Student: Which surface of the target does this minibinder cover?

Tutor: The target is a porin family protein from Mucilaginibacter. The binder lays two helices across several of its strands and the neighbouring loops, a surface that mixes hydrophobic patches, acidic side chains and exposed backbone. All the structures and outcomes we discuss are model predictions rather than experimental results.

Student: Here is the target: MKKTLLALVVLTGAAFSSFAQTSKPVSFGIKGGLNLSKLTASGGGESMSTGTLTSFHAGLFADVAVSETFSVQPALLFTQLGSKETEGDASAKTTINYLQLPVNAIYSAPTGTGKFFIGAGPFLGYGLSAKYKISGAGEANGSADIDFGDNGLKRVNVGVGALAGYKLEDGFLLNVGYDLGLTNIADTDGGSLKTRAFTVSVGYAF

And here is the starting binder: DEEIIKVLRRPMRFLMRVAGGYEKDLKKVLEAGDVDLDKAGKIIRHLKQVYKLMGVNLDVFEAVIKANQ

The predicted pose of the binder on its target:
């Protein structure tokens, strides 16, 4: 039942250990920021996107320099994705918490005070918990947990992302990004459920 | 009360779309000449979770209706 999570943790640890043992320059850092997330469902020949959930991500990254302008950047993030509909003070939201492993190829160009960078790469997400909640309806409020596995969402979410940003000489960085979930996280052939998110991140490279 | 009903329109439609996928899967399995009971059971468990989420919405609708009687 937890074998996929253990595998992700072991693979993440092995990847970081392998990079740490390389003779190439390696830097480490932390980052966190905001997500603007939506879900897309399709079925019966039609599709629907949800309203936007403002959520967050936080975690660690390593940057392995391949050349002066090119690096590979694995990260391990906690990230919340989902959807939200709002009318006045009332809301209905879905939250899906993931442990996410993006691995980005990064191109950097120096400027006067730092480096501009862009990147893209695959990500793998492992579902930790999920919830549906109605708020702002007083006594009519309600919620339910959303399970993973045999009766719920697929545990693993695979996709691609892109990002662009700026890193200062002191190690502070800011970026924006977009993560597109490519796999169907609903365990059905009759339709699909996919994640997507726009991100804004701040971070610090040691 | 009108805000509460409006906020749930899109979530309800979204959940119905997700349920439709599982319902289509279940129909295929049940209409097969030799019904795979393990597969049907798995689809039913998924579908019950989606119906549970729809139930959260329906409970809110019911509460709003009672408050306006």
């Amino acid at each position: 039942m937890k074998k996929t999570l253990l595998a992700l943790v072991v693979l993440t640890g092995a990847a970081f250990s392998s990079f740490a043992q390389t003779s190439k320059p390696v830097s480490f850092g932390i980052k966190g920021g905001l997500n603007l997330s939506k879900l897309t469902a399709s079925g019966g020949g039609e599709s629907m996107s949800t309203g936007t959930l403002t959520s967050f991500h936080a975690g660690l990254f390593a940057d392995v320099a391949v050349s002066e302008t090119f690096s590979v950047q694995p990260a391990l993030l906690f990230t919340q994705l989902g959807s939200k509909e709002t009318e006045g003070d009332a809301s209905a939201k879905t939250t899906i918490n993931y442990l996410q492993l993006p691995v980005n190829a990064i191109y950097s160009a120096p400027t006067g005070t730092g480096k501009f960078f862009i990147g893209a790469g695959p990500f793998l997400g492992y579902g930790l918990s999920a919830k549906y909640k109605i708020s702002g309806a007083g006594e009519a409020n309600g919620s339910a947990d959303i399970d993973f596995g045999d009766n719920g969402l697929k545990r693993v979410n695979v996709g691609v992302g892109a990002l662009a940003g700026y890193k200062l000489e002191d190690g502070f960085l800011l970026n924006v990004g977009y993560d597109l979930g490519l796999t169907n996280i609903a365990d059905t052939d009759g339709g699909s459920l996919k994640t997507r998110a726009f991100t804004v991140s701040v971070g610090y490279a040691f | 009360d009108e805000e509460i009903i409006k906020v749930l329109r899109r979530p309800m439609r979204f959940l119905m779309r997700v349920a439709g996928g599982y319902e289509k899967d279940l129909k295929k399995v049940l209409e097969a000449g030799d019904v795979d009971l393990d597969k049907a059971g798995k689809i039913i468990r998924h579908l019950k979770q989606v119906y549970k989420l729809m139930g959260v919405n329906l409970d809110v609708f019911e509460a709003v209706i009672k408050a306006n009687q």

Each variant is compared with the template, the best design so far. What happens with F14V and R17F in the binder's first helix?

Tutor: Binder F14 packs against target L39, A41, M48, T50 and L193, while R17 touches A41 and forms a salt bridge with E46. The pair brings a large predicted gain and becomes the template. V14 keeps A41 and M48, and F17 spreads across the target's A41, S42, G43, E46, S47 and M48. A ring probably suits this flat stretch of strands, though the mutations share the credit.

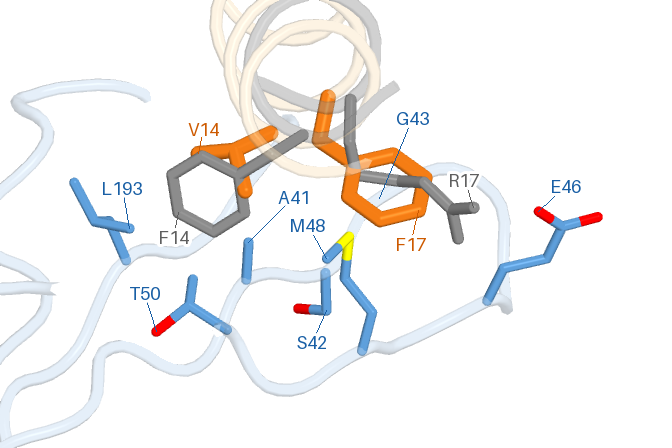
R17F and F14V near target A41, E46 and M48, with old side chains gray, new ones orange and target residues blue. Throughout, dashed lines are the polar contacts of just the one model drawn; the text goes by what most predictions agree on, which may be fewer bonds.

Student: What about G21Q with Q49N?

Tutor: The backbone of binder G21 hydrogen bonds to target T188. Q49, in the second helix, rests on I146 and D147 and bonds to the backbone of D147 and N151. Predicted affinity falls sharply. Q21 reaches T188, G190 and G191, but N49 retains only the N151 bond, perhaps because asparagine is too short to span the loop.

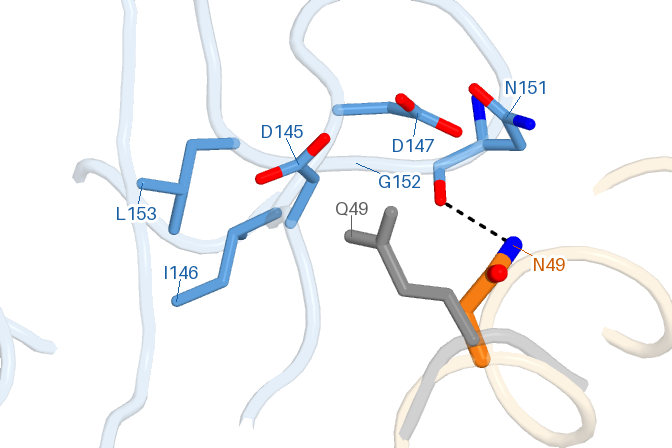
Q49N beside target I146, D147 and N151.

Student: And E3Y together with R45W?

Tutor: Binder E3 lies against target E87, and R45 against N151. This variant ranks far worse. The prediction cannot place the binder reliably, so there are no new contacts to interpret and neither aromatic residue can be singled out.

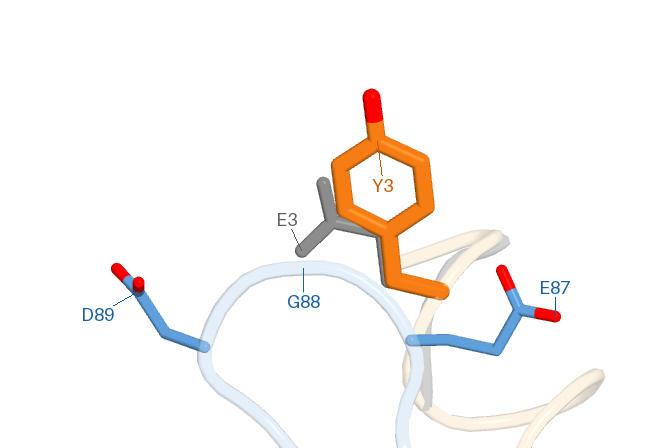
E3Y near target E87, G88 and D89.

Student: What does G21Q do alone?

Tutor: It replaces the glycine whose backbone bonds to target T188, and predicted binding is reduced. Q21 packs on T188, G190 and G191 and bonds to the G191 backbone, but the glycine's bond disappears and binder V14 and V18 lose contacts. In this template, the larger residue may nudge the helix aside. The loss is smaller than with Q49N included, suggesting that Q49N has its own cost.

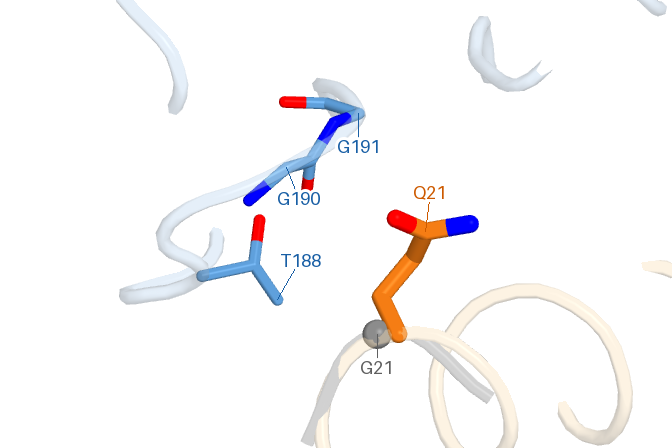
G21Q beside target T188, G190 and G191.

Student: How about pairing H46N with Q49N?

Tutor: Binder H46 packs along target D150, N151 and G152, bonding to the backbone of D150 and G152, while Q49 holds I146, D147 and N151. The result is a predicted loss. N46 keeps only N151 and G152, and N49 again lets go of I146 and D147. Shorter side chains seem to cover too little of this loop.

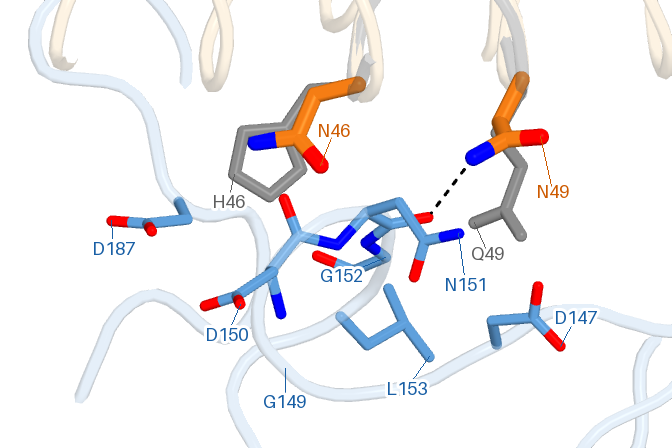
H46N and Q49N near target D147, D150, N151 and G152.

Student: What if the binder takes L53M and V60I?

Tutor: L53 sits on target Y132 and I146, and V60 on I134 and A140. These mutations are expected to reduce affinity. Both replacements keep the same partners, but binder Q49 loses its I146 contact and its backbone bonds. Changing the shape of these hydrophobic residues may disturb how the second helix sits.

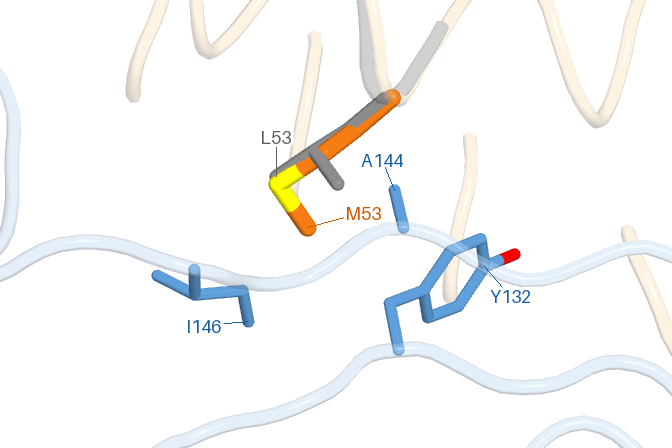
L53M beside target Y132, A144 and I146.

Student: What comes of R45L with K52E?

Tutor: Binder R45 leans on target N151, and K52 only grazes A144 and D145. Predicted binding is essentially unchanged, so the template stays. L45 still meets N151, while E52 finds no stable partner. Neither positive charge appears essential here.

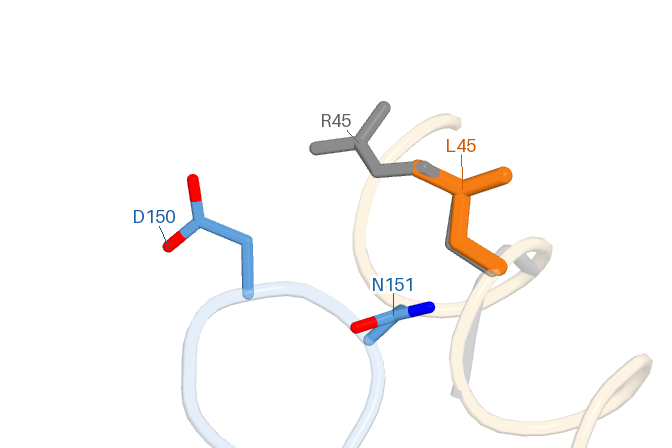
R45L near target D150 and N151.

Student: And K52Y by itself?

Tutor: Replacing that lysine, with its faint contact to target A144 and D145, leaves the ranking about level, and the mutation is not kept. Y52 packs on A144, while binder Q49 and V56 each give up a contact. This position seems tolerant but offers little.

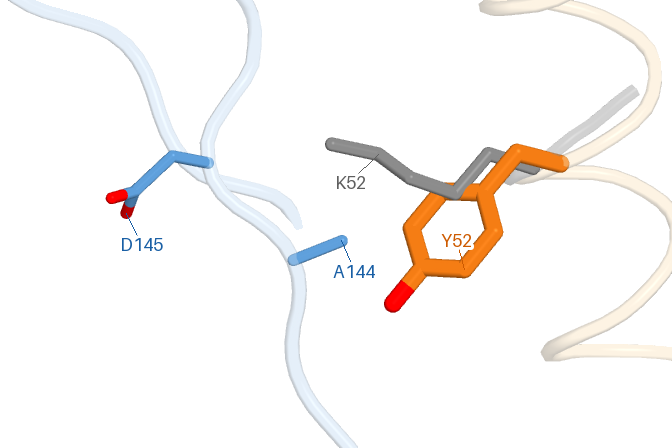
K52Y beside target A144 and D145.

Student: Back in the first helix, what does R10Y do?

Tutor: Binder R10 packs on target M48 and E85 and forms a salt bridge with E85. Here the predicted loss is large. Tyrosine touches both residues but cannot pair charges with the glutamate, so packing alone apparently does not replace what arginine supplies.

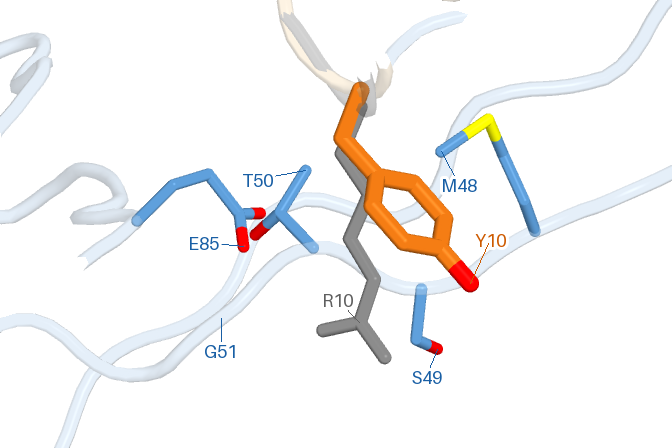
R10Y near target M48, T50 and E85.

Student: What about H46K?

Tutor: The binder's histidine lies along target D150, N151 and G152, with bonds to the loop backbone. Predicted affinity rises, and this variant becomes the template. K46 bonds to the backbone of G149 and G152, still packs on D150 and N151, and adds a salt bridge with D187. Its length and positive charge probably let it link these two acidic loops.

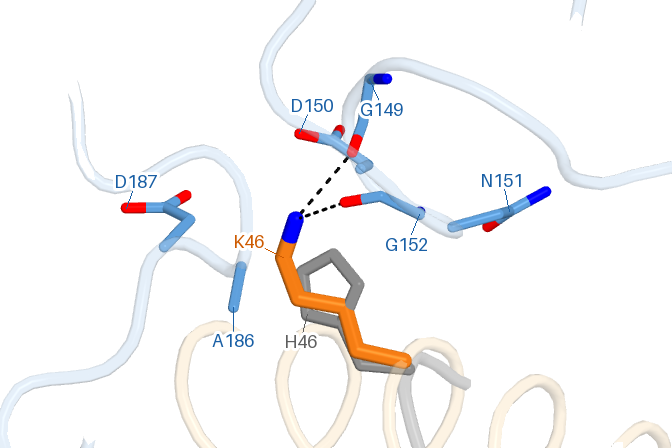
H46K among target G149, D150, G152 and D187.

Student: From there, how do K42Y and Q49W fare?

Tutor: Binder K42 now touches target D150, and Q49 packs on I146 and D147, bonding to the D147 backbone. The variant ranks worse. Y42 bonds to D187, and W49 covers I146, N151, G152 and L153, but the D147 bond is gone and binder R45 and K46 lose N151. The bulky rings may gain surface at their neighbours' expense.

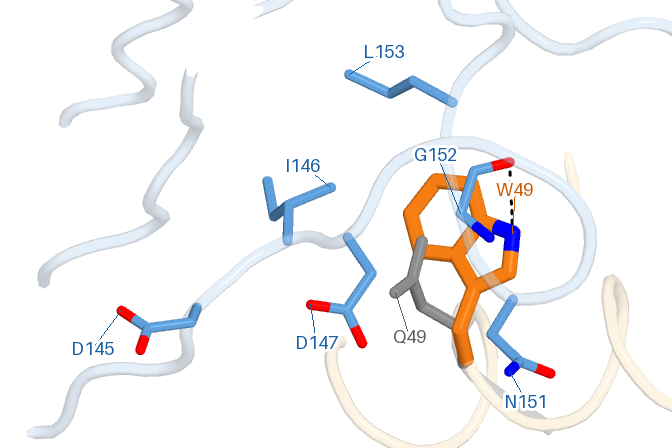
Q49W near target I146, N151, G152 and L153.

Student: And R10K combined with N57Y?

Tutor: Binder R10 has its salt bridge with target E85, and N57 hydrogen bonds to Y132. Predicted binding is greatly reduced. K10 touches M48, T50 and E85 without forming the bridge, and Y57 meets Y132 without the hydrogen bond. Either loss could matter, but keeping a positive charge does not guarantee keeping a salt bridge.

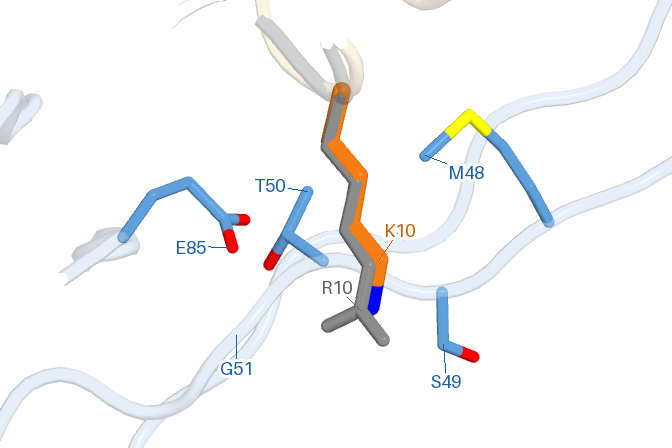
R10K beside target M48, T50 and E85.

Student: What happens with E3Q and R10L?

Tutor: Binder E3 rests on target E87, next to where R10 pairs with E85. Together these mutations are expected to reduce affinity severely. No dependable binding arrangement emerges, so contacts cannot explain the result. It fits a need for arginine at position 10, although E3Q may contribute.

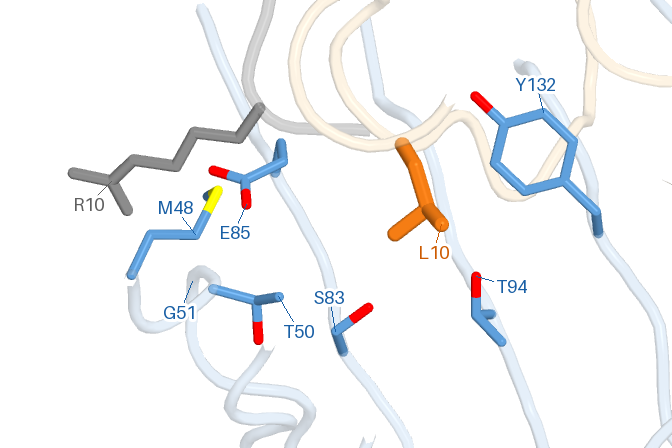
R10L, with the variant overlaid on the earlier design's pose, near target M48, E85 and Y132.

Student: Binder D25 sits close to target D189, a like charge. What does D25L do?

Tutor: That aspartate also hydrogen bonds to target T188 and the D189 backbone. With leucine, predicted affinity falls steeply. L25 merely packs on D189, and binder G21 loses its T188 bond while F17 slips off G43 and S47. The aspartate's hydrogen bonds probably outweigh the repulsion and help seat the helix.

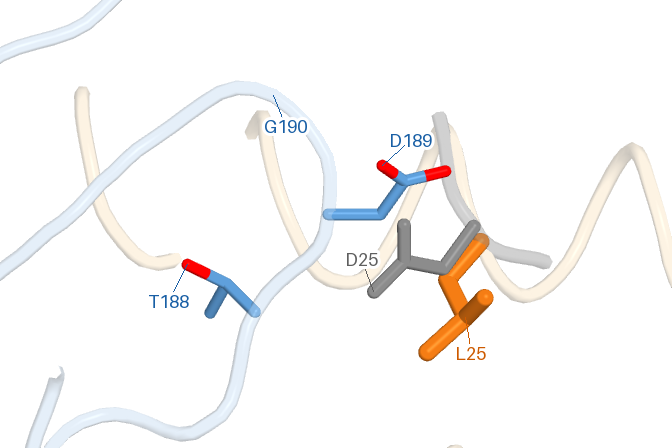
D25L beside target T188, D189 and G190.

Student: How does R13K compare?

Tutor: Binder R13 packs against target M48. The swap makes no clear difference to predicted binding and is not carried forward. K13 keeps M48 and adds a salt bridge with E46, a reminder that a new charge pair need not bring a net benefit.

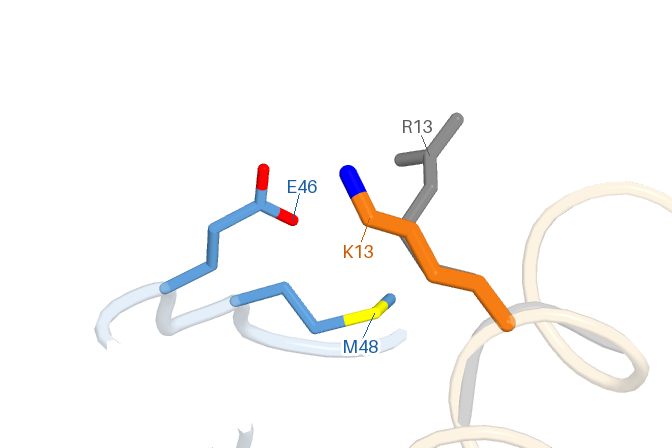
R13K near target E46 and M48.

Student: What about L8M with K46V?

Tutor: Binder L8 touches target I134, while K46 bonds to the backbone of G149 and G152 and pairs with D187. This combination ranks far worse. M8 still meets I134, but V46 is left with just N151. Losing the lysine's polar links is the likelier cause, though the mutations are not separated.

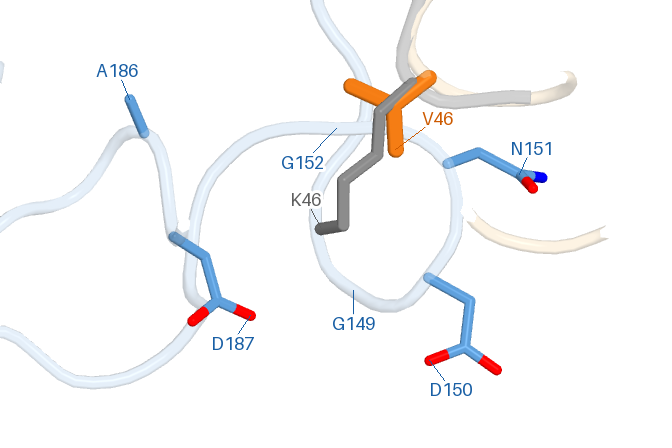
K46V among target G149, N151, G152 and D187.

Student: And P11N with L53I?

Tutor: Binder P11 packs on target E85 and Y132, and L53 on Y132 and I146. Predicted binding is reduced. N11 touches A92 and hydrogen bonds to Y132, and I53 keeps the leucine's partners. Binder R10 gains a salt bridge with E87, while R10, V14 and F17 shed some packing. These mixed changes do not clearly explain the loss.

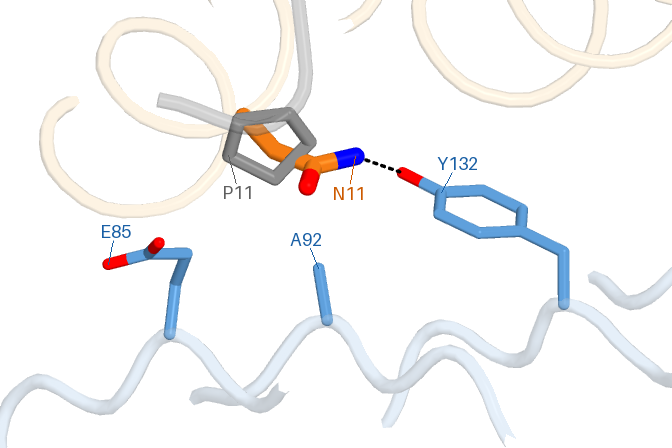
P11N near target E85, A92 and Y132.

Student: What does P11S do together with G21Q?

Tutor: Binder P11 rests on target E85 and Y132, and the G21 backbone bonds to T188. This pair is expected to enhance affinity and becomes the template. S11 hydrogen bonds to Y132. Q21 bonds to T188 and the backbone of S42 and S192, while binder R10 moves its salt bridge from E85 to E87.

G21Q alone ranks worse in an earlier template, so context matters. Removing the proline may let the helix settle where glutamine fits, but P11S is never tried alone, and K46 is also new since that comparison.

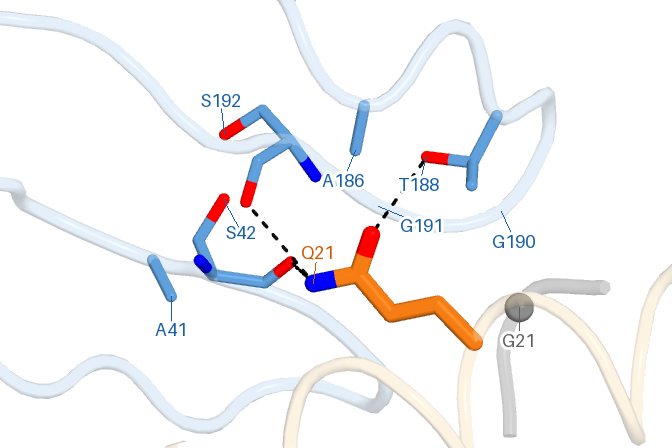
G21Q among target S42, T188, G191 and S192.

Student: Which design is best overall?

Tutor: That last one, which ranks far better than the start and has a confidently predicted interface. It carries P11S, F14V, R17F, G21Q and H46K: DEEIIKVLRRSMRVLMFVAGQYEKDLKKVLEAGDVDLDKAGKIIRKLKQVYKLMGVNLDVFEAVIKANQ

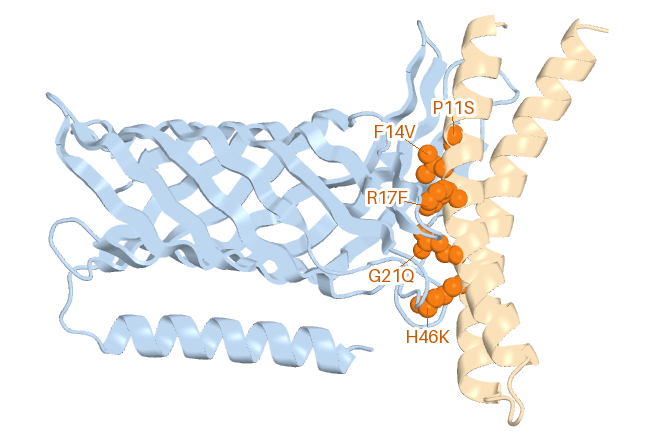
The final complex, with the target pale blue, the binder pale orange and side chains that differ from the start as orange spheres.

Student: So what does this target want from a binder?

Tutor: In the binder's first helix, the predictions favor arginine at 10, facing target E85 and E87, and phenylalanine at 17 with valine at 14, covering the strands around target A41 and M48. They favor aspartate at 25 for hydrogen bonds to the loop around target D189. Glutamine at 21 is favored only in the setting that includes serine at 11, which bonds to target Y132.

In the second helix, they favor lysine at 46, reaching target D187 and the nearby loop backbone, and glutamine at 49, against target I146 and D147. The original L53, N57 and V60 remain the preferred choices over target Y132 and I134, although their replacements are tried only in pairs. Binder positions 13 and 52 look tolerant.

The predictions argue against replacing R10, shortening the side chains at 46 and 49, or trading the polar links of D25 and K46 for hydrophobic contact. Extra bulk or a new salt bridge is no assurance of a predicted gain, especially when neighbouring residues lose their hold.